# Designing an antibody around the tail of an Spx/MgsR regulator

Our target, a bacterial transcriptional regulator of the Spx/MgsR family, ends in a leucine just beyond a short helix. That residue offers a binder both a greasy side chain and polar backbone atoms. Every structure and binding outcome here is computed, not measured.

Target: MKVYGIKNCDTVKKALKFLEENKIDYTFVDYKKTPPTKSDIARWKKEFGELPVNKRGPTFRKIKDAFEAASAAEKVQLLIDNTSAIKRPLVEVDGKAILLGFDASEWSAKL

Starting antibody Fv: VH: EVQLVESGAEVKKPGASVKVSCKASGYTFTDYFMHWVRQAPGQRLEWMGWISLLIGRTKYSQKFQDRVTITRDTSASTAYMELSSLRSEDTAIYYCAREIFKKSSKNPDLYFFILDYWGQGTLVTVSS VL: QSALTQPASVSGSPGQSITISCTGTSSDVRLSDHVSWFQQHPGKAPKLMLYDVSKRPSGVSSRFSGSKSGNTASLTISGLQAEDEADYYCSSVDPNKNYVFGGGTKLTVL

A model of the two together, with the target as the first chain:
């Protein structure tokens, strides 16, 4: 199981604590150290039905006008270049994205 | 439509093991948990354990934890329950049941787990 | 292992209302906890009738209702019909997802 996010994010810290308290093994992938590829974002868009954008954060506010005007391919590149605008945590199991954002009830039901 | 189809009846001797299968159809197998519940003749339902079909994590009833093993094969959409060191009191119908998740509309921090679909049951007879 | 307490049997005549109780120990049944009710006809698998104390799944008659008061949950069947003759089980789930069932109640329709 892979968990993608930003290690210093409070929501990500809560999610990792949940996994550790429940003895669930995971590999953490830090967006800051290993930005997602175009293939990763395409897979996530297909699996969640939309691009995984954190629209409430300061990073998205900085890129909002460019993002809204961008083509589909340019939007993907904007997320790669601005990884703090990517929604987190994101969980993959066997290469399939299954969870986006942390909710203890949902994670208890699915994990 | 959702279906859970269990393997056929089994007759075992004391000390043997039994492995019951539960094949799911009509939904995405790994979206939910699977439970095993047994019922001895004329007796109440007894919860044995559950498995997260997505990651294979299990929880067992304290009564059965030393003898039960719950597994799955995601490629076959099938869950399994194996009970070892069988005794005559293990003669029962063994059910699989699907667990779904629902959030409370009154309190979004509360949720409930529901056994909404059950297999037809597998009779296991243990006799000397 | 703790068990939920149910009466062994209840009976009623067609058209009447009956109530089946489910009483826990202090640790097993709570107002906000997941109390479910199952109907089981002879030789058949259990069927979910109520969840979250009082909620009906799709396809379950409104004749089936539930409530909870203190440490006791109740299943009420109104307009009793011959097909309601079955065994009825309550269940509870603790915060660690351990399940427990009641002893069951045989409903006889006279």

Numbering runs sequentially along each chain. Antibody residues are marked heavy or light, and each design is compared with the baseline, the best one so far.

At the start, heavy L54 and I55 in CDR-H2 cover a hydrophobic patch formed by target I24, V93, I98 and the terminal L111. Heavy R57 hydrogen-bonds to that leucine's backbone, while CDR-H3 lies along the target's last helix.

## Design 1

Does heavy R57E/Y111R/F113I affect predicted binding?

Result: It seems to, and binding weakens sharply. Heavy R57 loses its hydrogen-bond donors and reverses charge, while the rings resting on target S105 and A109 disappear. No reliable pose emerges, and the three effects cannot be separated.

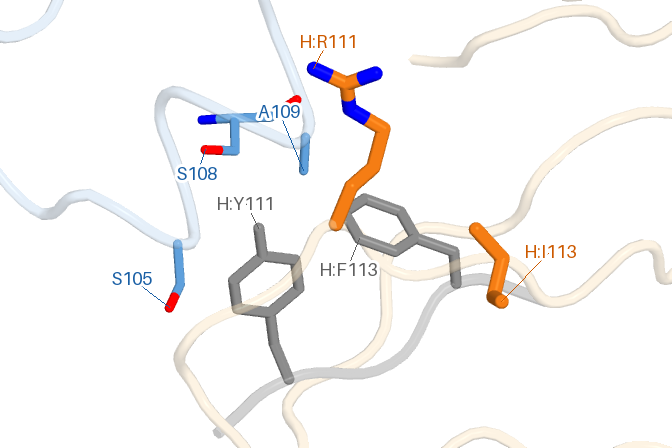
Heavy Y111R/F113I overlaid on the earlier pose near target S105, S108 and A109, with old side chains gray, new ones orange and target residues blue. Throughout, dashed lines are the polar contacts of just the one model drawn; some don't hold up in repeat predictions, and the text doesn't count them.

## Design 2

Is the modelled binder improved by heavy R57Y?

Result: It appears not; predicted binding is far worse. Arginine lies against target I24 and reaches the L111 backbone. A stiff, uncharged tyrosine probably cannot do both, and the pose becomes uncertain.

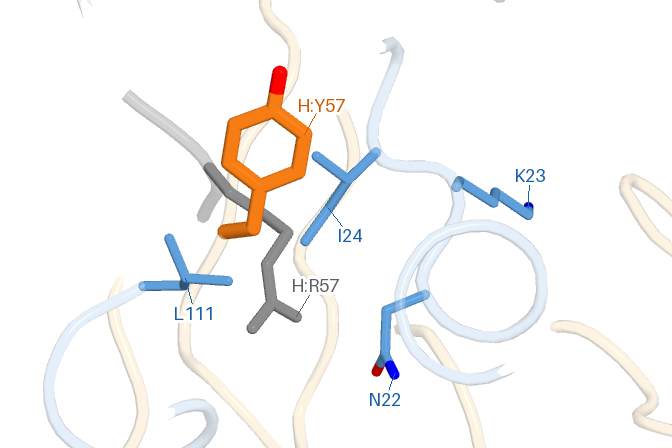
Heavy R57Y near target N22, K23, I24 and L111.

## Design 3

How does predicted affinity respond to heavy S52N?

Result: It rises. This CDR-H2 serine only grazes target K110 and L111, whereas the longer asparagine hydrogen-bonds to both backbones. Heavy D31 also gains a salt bridge to target K96, and heavy R57 and D109 gain hydrogen bonds to target N22 and S105, although heavy F33 and I55 lose some packing. S52N joins the baseline.

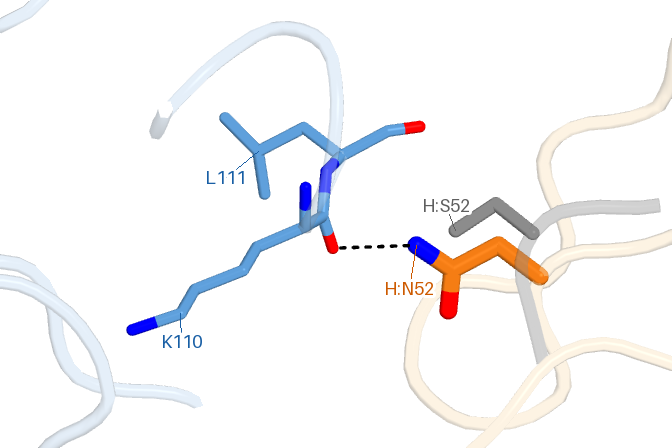
Heavy S52N beside target K110 and L111.

## Design 4

True or false: heavy I55K lowers predicted binding relative to the baseline?

Result: True, by a wide margin. Isoleucine nestles against target V93 and L111. Lysine yields no dependable pose, plausibly because burying a charge among these hydrophobic residues is costly.

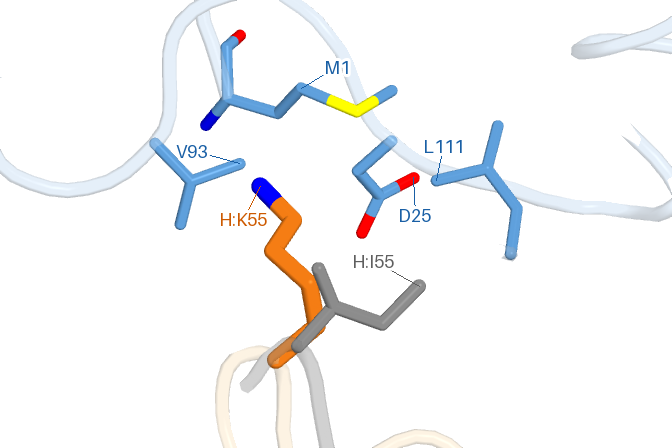
Heavy I55K overlaid on the earlier pose near target V93 and L111.

## Design 5

Does heavy F33V/N52Q make the binder stickier in the model?

Result: No, much less sticky. Valine removes the CDR-H1 ring that touches target K110, and glutamine lengthens the side chain bonded to the tail's backbone. Either could spoil the fit, but the pose is too uncertain to say.

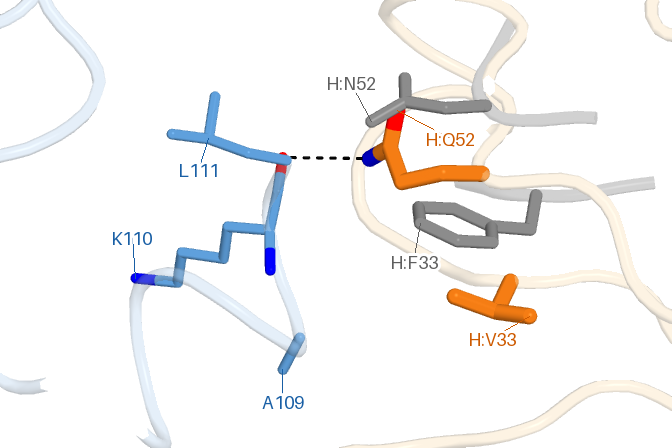
Heavy F33V/N52Q near target A109, K110 and L111.

## Design 6

Does heavy N52V/F101E/Y111L change predicted binding?

Result: It seems to, with a steep drop. Valine cannot make asparagine's side-chain hydrogen bonds, and CDR-H3 loses the rings covering target K110 and S105, E106 and A109. The model settles on no clear pose, and no single mutation can be blamed.

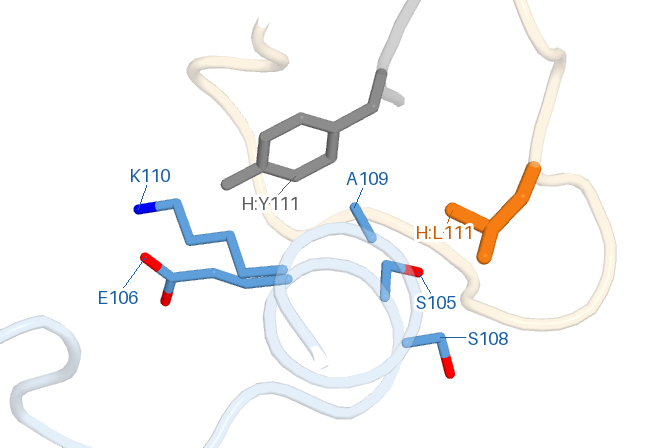
Heavy Y111L overlaid on the earlier pose along target S105, E106 and A109.

## Design 7

Does heavy E99M/F113Y improve the modelled binder?

Result: It appears so. Tyrosine keeps phenylalanine's contact with target A109, and heavy position 99 makes no lasting target contact either way. Elsewhere, heavy F33 regains target L111, and light K97 bonds to the target S108 backbone. The benefit may be indirect, through CDR-H3 shape. Both mutations carry forward.

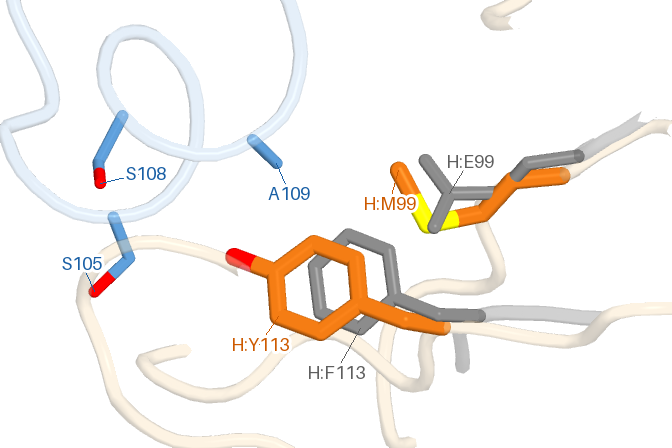
Heavy E99M/F113Y near target S105, S108 and A109.

## Design 8

What happens to predicted affinity with heavy L54F?

Result: It falls a long way. Phenylalanine keeps leucine's contacts with target V93 and I98 and adds K96, but heavy F33 loses target L111. The bulkier ring may nudge the antibody out of position.

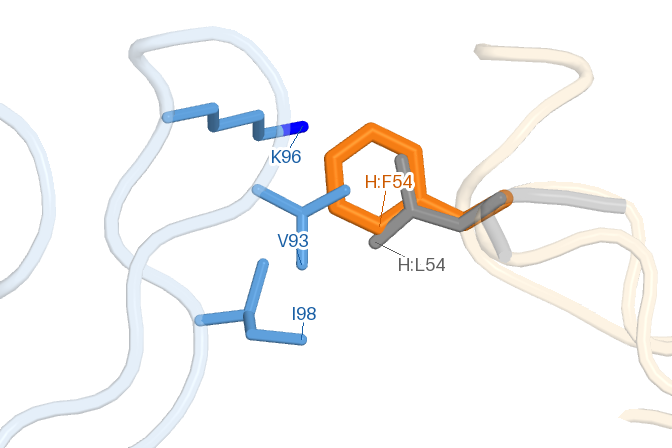
Heavy L54F against target V93, K96 and I98.

## Design 9

True or false: heavy R57Q lowers predicted binding relative to the baseline?

Result: True, and greatly. Arginine bonds to target N22 and the L111 backbone, while glutamine merely brushes N22, K23 and I24. Heavy I55 shifts from target L111 to I24, and light K97 picks up the L111 backbone. Together with R57Y, this suggests that arginine's reach and charge matter.

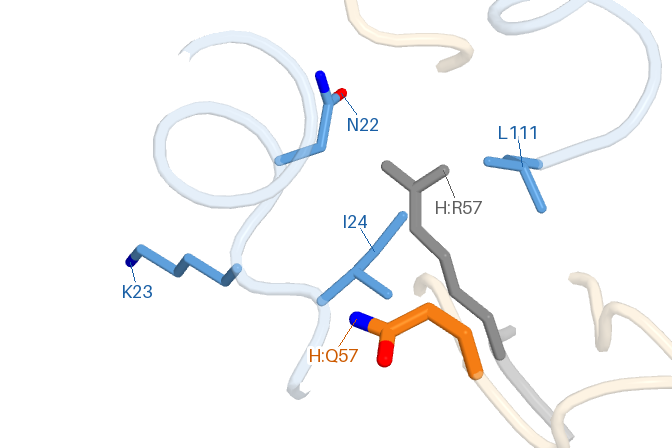
Heavy R57Q near target N22, K23, I24 and L111.

## Design 10

Is the binder predicted to be stickier with heavy I55V/Y113S?

Result: No, far less sticky. Both side chains shrink, one facing target V93 and L111, the other A109. Lost hydrophobic coverage at either spot could explain why no convincing pose forms.

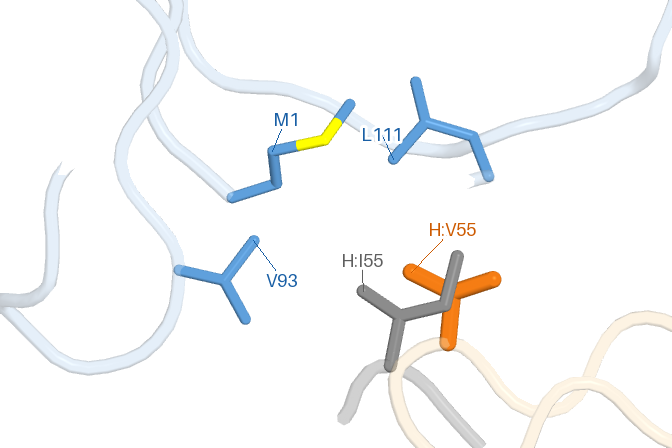
Heavy I55V near target V93 and L111.

## Design 11

Does heavy F33Y/R57I with light K97H affect predicted binding?

Result: It seems to, and binding weakens greatly. The ring against target K110 and L111 gains a hydroxyl, heavy R57 loses its polar tip, and the lysine reaching target S108 gives way to a shorter histidine. The pose is unresolved. Losing arginine could suffice, so the other mutations remain unjudged.

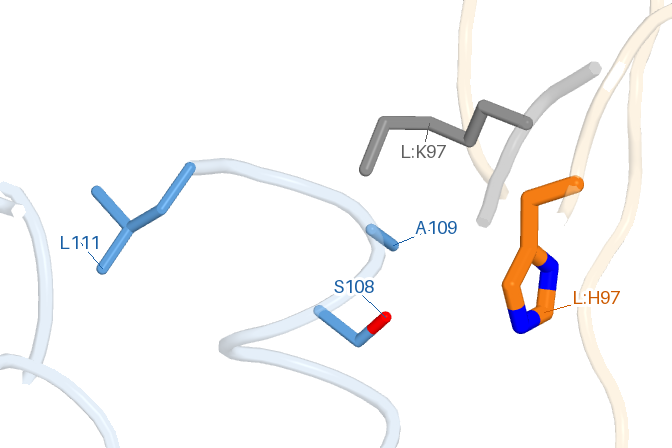
Light K97H overlaid on the earlier pose near target S108, A109 and L111.

## Design 12

Is the modelled binder improved by heavy K103R?

Result: It appears so. This CDR-H3 lysine pairs with target D103 in the starting design but has no stable contact in the baseline. Arginine restores the salt bridge, probably helped by its longer reach and forked tip. K103R enters the baseline.

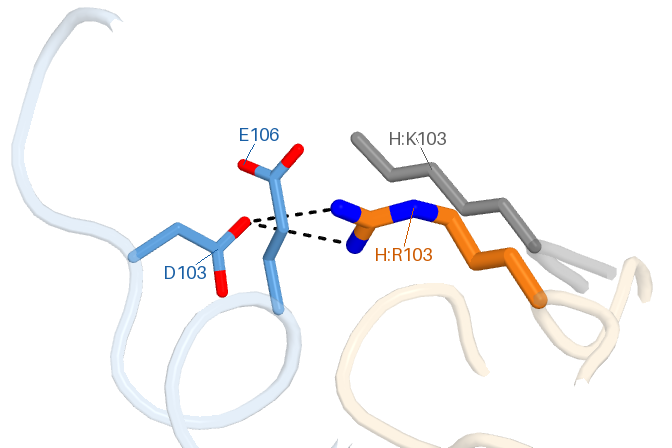
Heavy K103R near target D103 and E106.

## Design 13

How does predicted affinity change with heavy L54I/F101W/Y111V?

Result: It holds steady. Isoleucine keeps leucine's hold on target V93 and I98. Tryptophan adds target E106 to phenylalanine's A109 and K110, while valine gives up E106 and A109, keeping only S105. Heavy R57 loses its bond to target N22. Gains and losses may cancel, and the baseline stays.

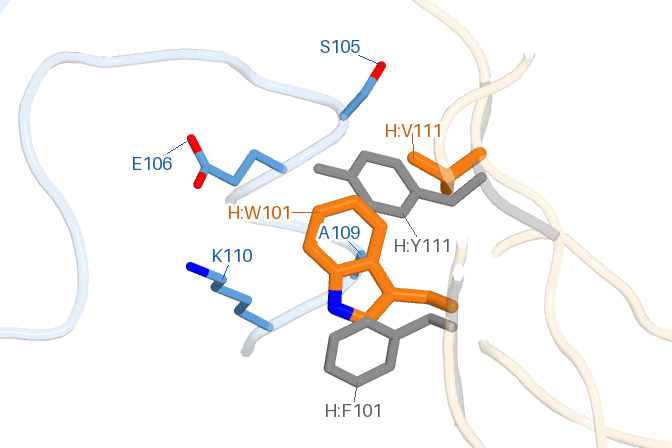
Heavy F101W/Y111V along target S105, E106, A109 and K110.

## Design 14

True or false: heavy F101W/Y111V with light V93A lowers predicted binding relative to the baseline?

Result: False; it is predicted to bind better. Tryptophan again spans target E106, A109 and K110, valine touches S105, and heavy F33 now reaches target A109. Light position 93, in CDR-L3, has no regular target contact before or after. The edge over design 13 could come from light V93A, from keeping heavy L54, or from both. All three mutations carry forward.

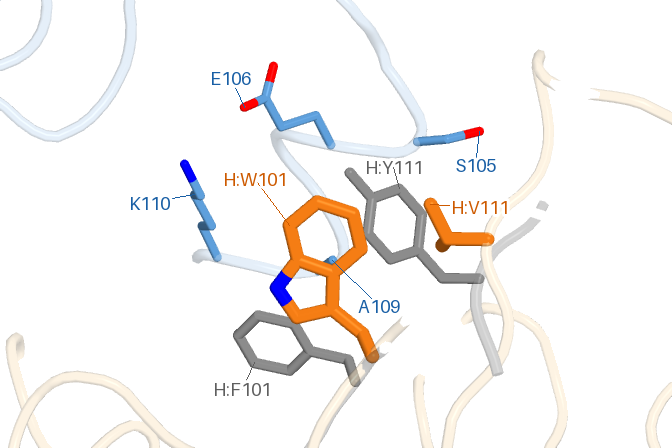
Heavy F101W/Y111V along target S105, E106, A109 and K110.

## Design 15

Does heavy L54I/L110V with light N98R make the modelled binder stickier?

Result: No, about equally sticky. Isoleucine again covers target V93 and I98, heavy position 110 loses a faint touch on target S105, and light position 98 stays uninvolved. Heavy F33 lets go of target A109 and light P95 of target S108, at little apparent net cost. The baseline stands.

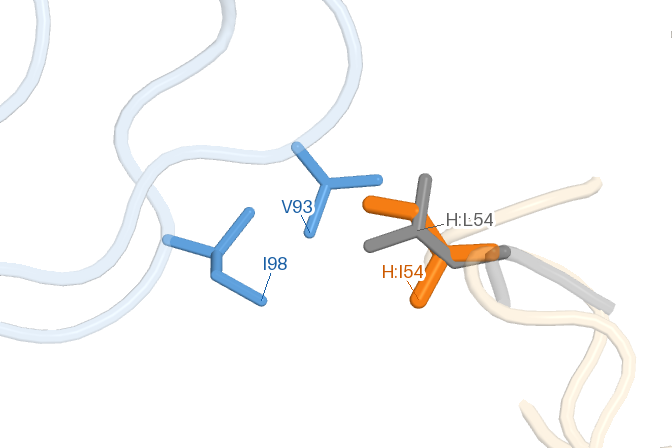
Heavy L54I against target V93 and I98.

## Design 16

Does heavy Y32H affect predicted binding?

Result: It doesn't appear to. Neither ring at this CDR-H1 position engages the target consistently. Light K97 gains a hydrogen bond to target S108 without evident benefit, and the mutation is not kept.

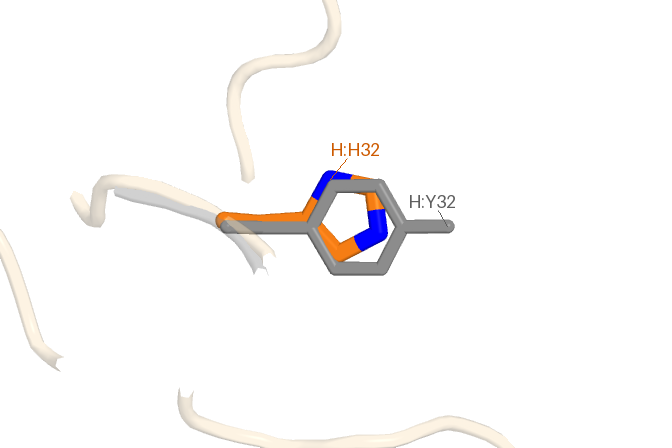
Heavy Y32H, with no target residue close enough to draw.

## Design 17

Is the modelled binder improved by light S32I?

Result: It appears not; little changes. Neither side chain at this CDR-L1 position makes lasting contact, so the added hydrophobic surface presumably has no target surface to cover. The baseline is unchanged.

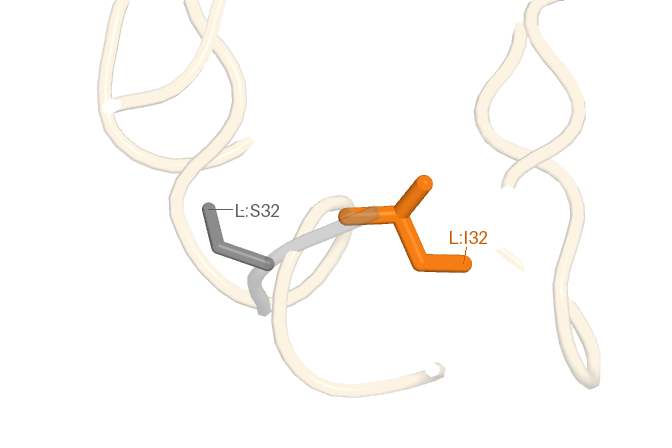
Light S32I, with no target residue close enough to draw.

## What this target wants

The best is design 14, which carries heavy S52N/E99M/F101W/K103R/Y111V/F113Y and light V93A. It is predicted to bind far better than the start, with a confidently modelled interface.

Final sequence: VH: EVQLVESGAEVKKPGASVKVSCKASGYTFTDYFMHWVRQAPGQRLEWMGWINLLIGRTKYSQKFQDRVTITRDTSASTAYMELSSLRSEDTAIYYCARMIWKRSSKNPDLVFYILDYWGQGTLVTVSS VL: QSALTQPASVSGSPGQSITISCTGTSSDVRLSDHVSWFQQHPGKAPKLMLYDVSKRPSGVSSRFSGSKSGNTASLTISGLQAEDEADYYCSSADPNKNYVFGGGTKLTVL

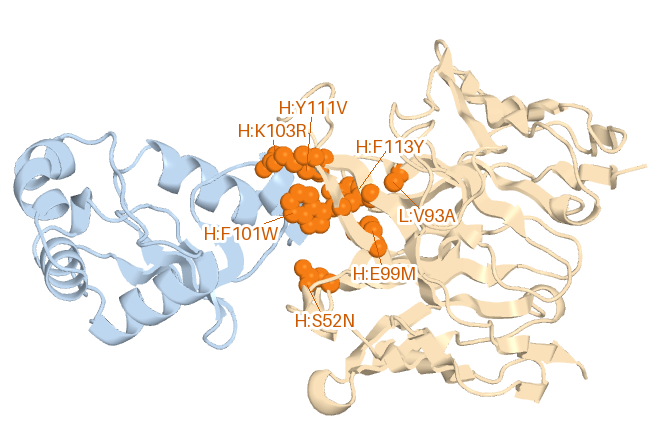
The final complex, with the target pale blue, the binder pale orange and the mutated side chains as orange spheres.

At the target's tail, the predictions favor well-placed hydrogen-bond donors: heavy N52 for the K110 and L111 backbones, and heavy R57 for L111 and nearby N22. The patch at target V93, I98 and L111 suits medium aliphatic side chains, with leucine or isoleucine at heavy 54 and isoleucine at heavy 55.

Along the last helix, the favored design lays the rings of heavy F33, W101 and Y113 over target A109, with the smaller heavy V111 on target S105. Heavy R103 and D31 supply opposite charges to target D103 and K96, while light P95 and K97 bond to target S108.

The predictions argue against replacing heavy R57, putting lysine at heavy 55 or enlarging heavy 54 to phenylalanine. Removing several contacting rings at once also fares poorly, though always alongside other mutations that could share the blame.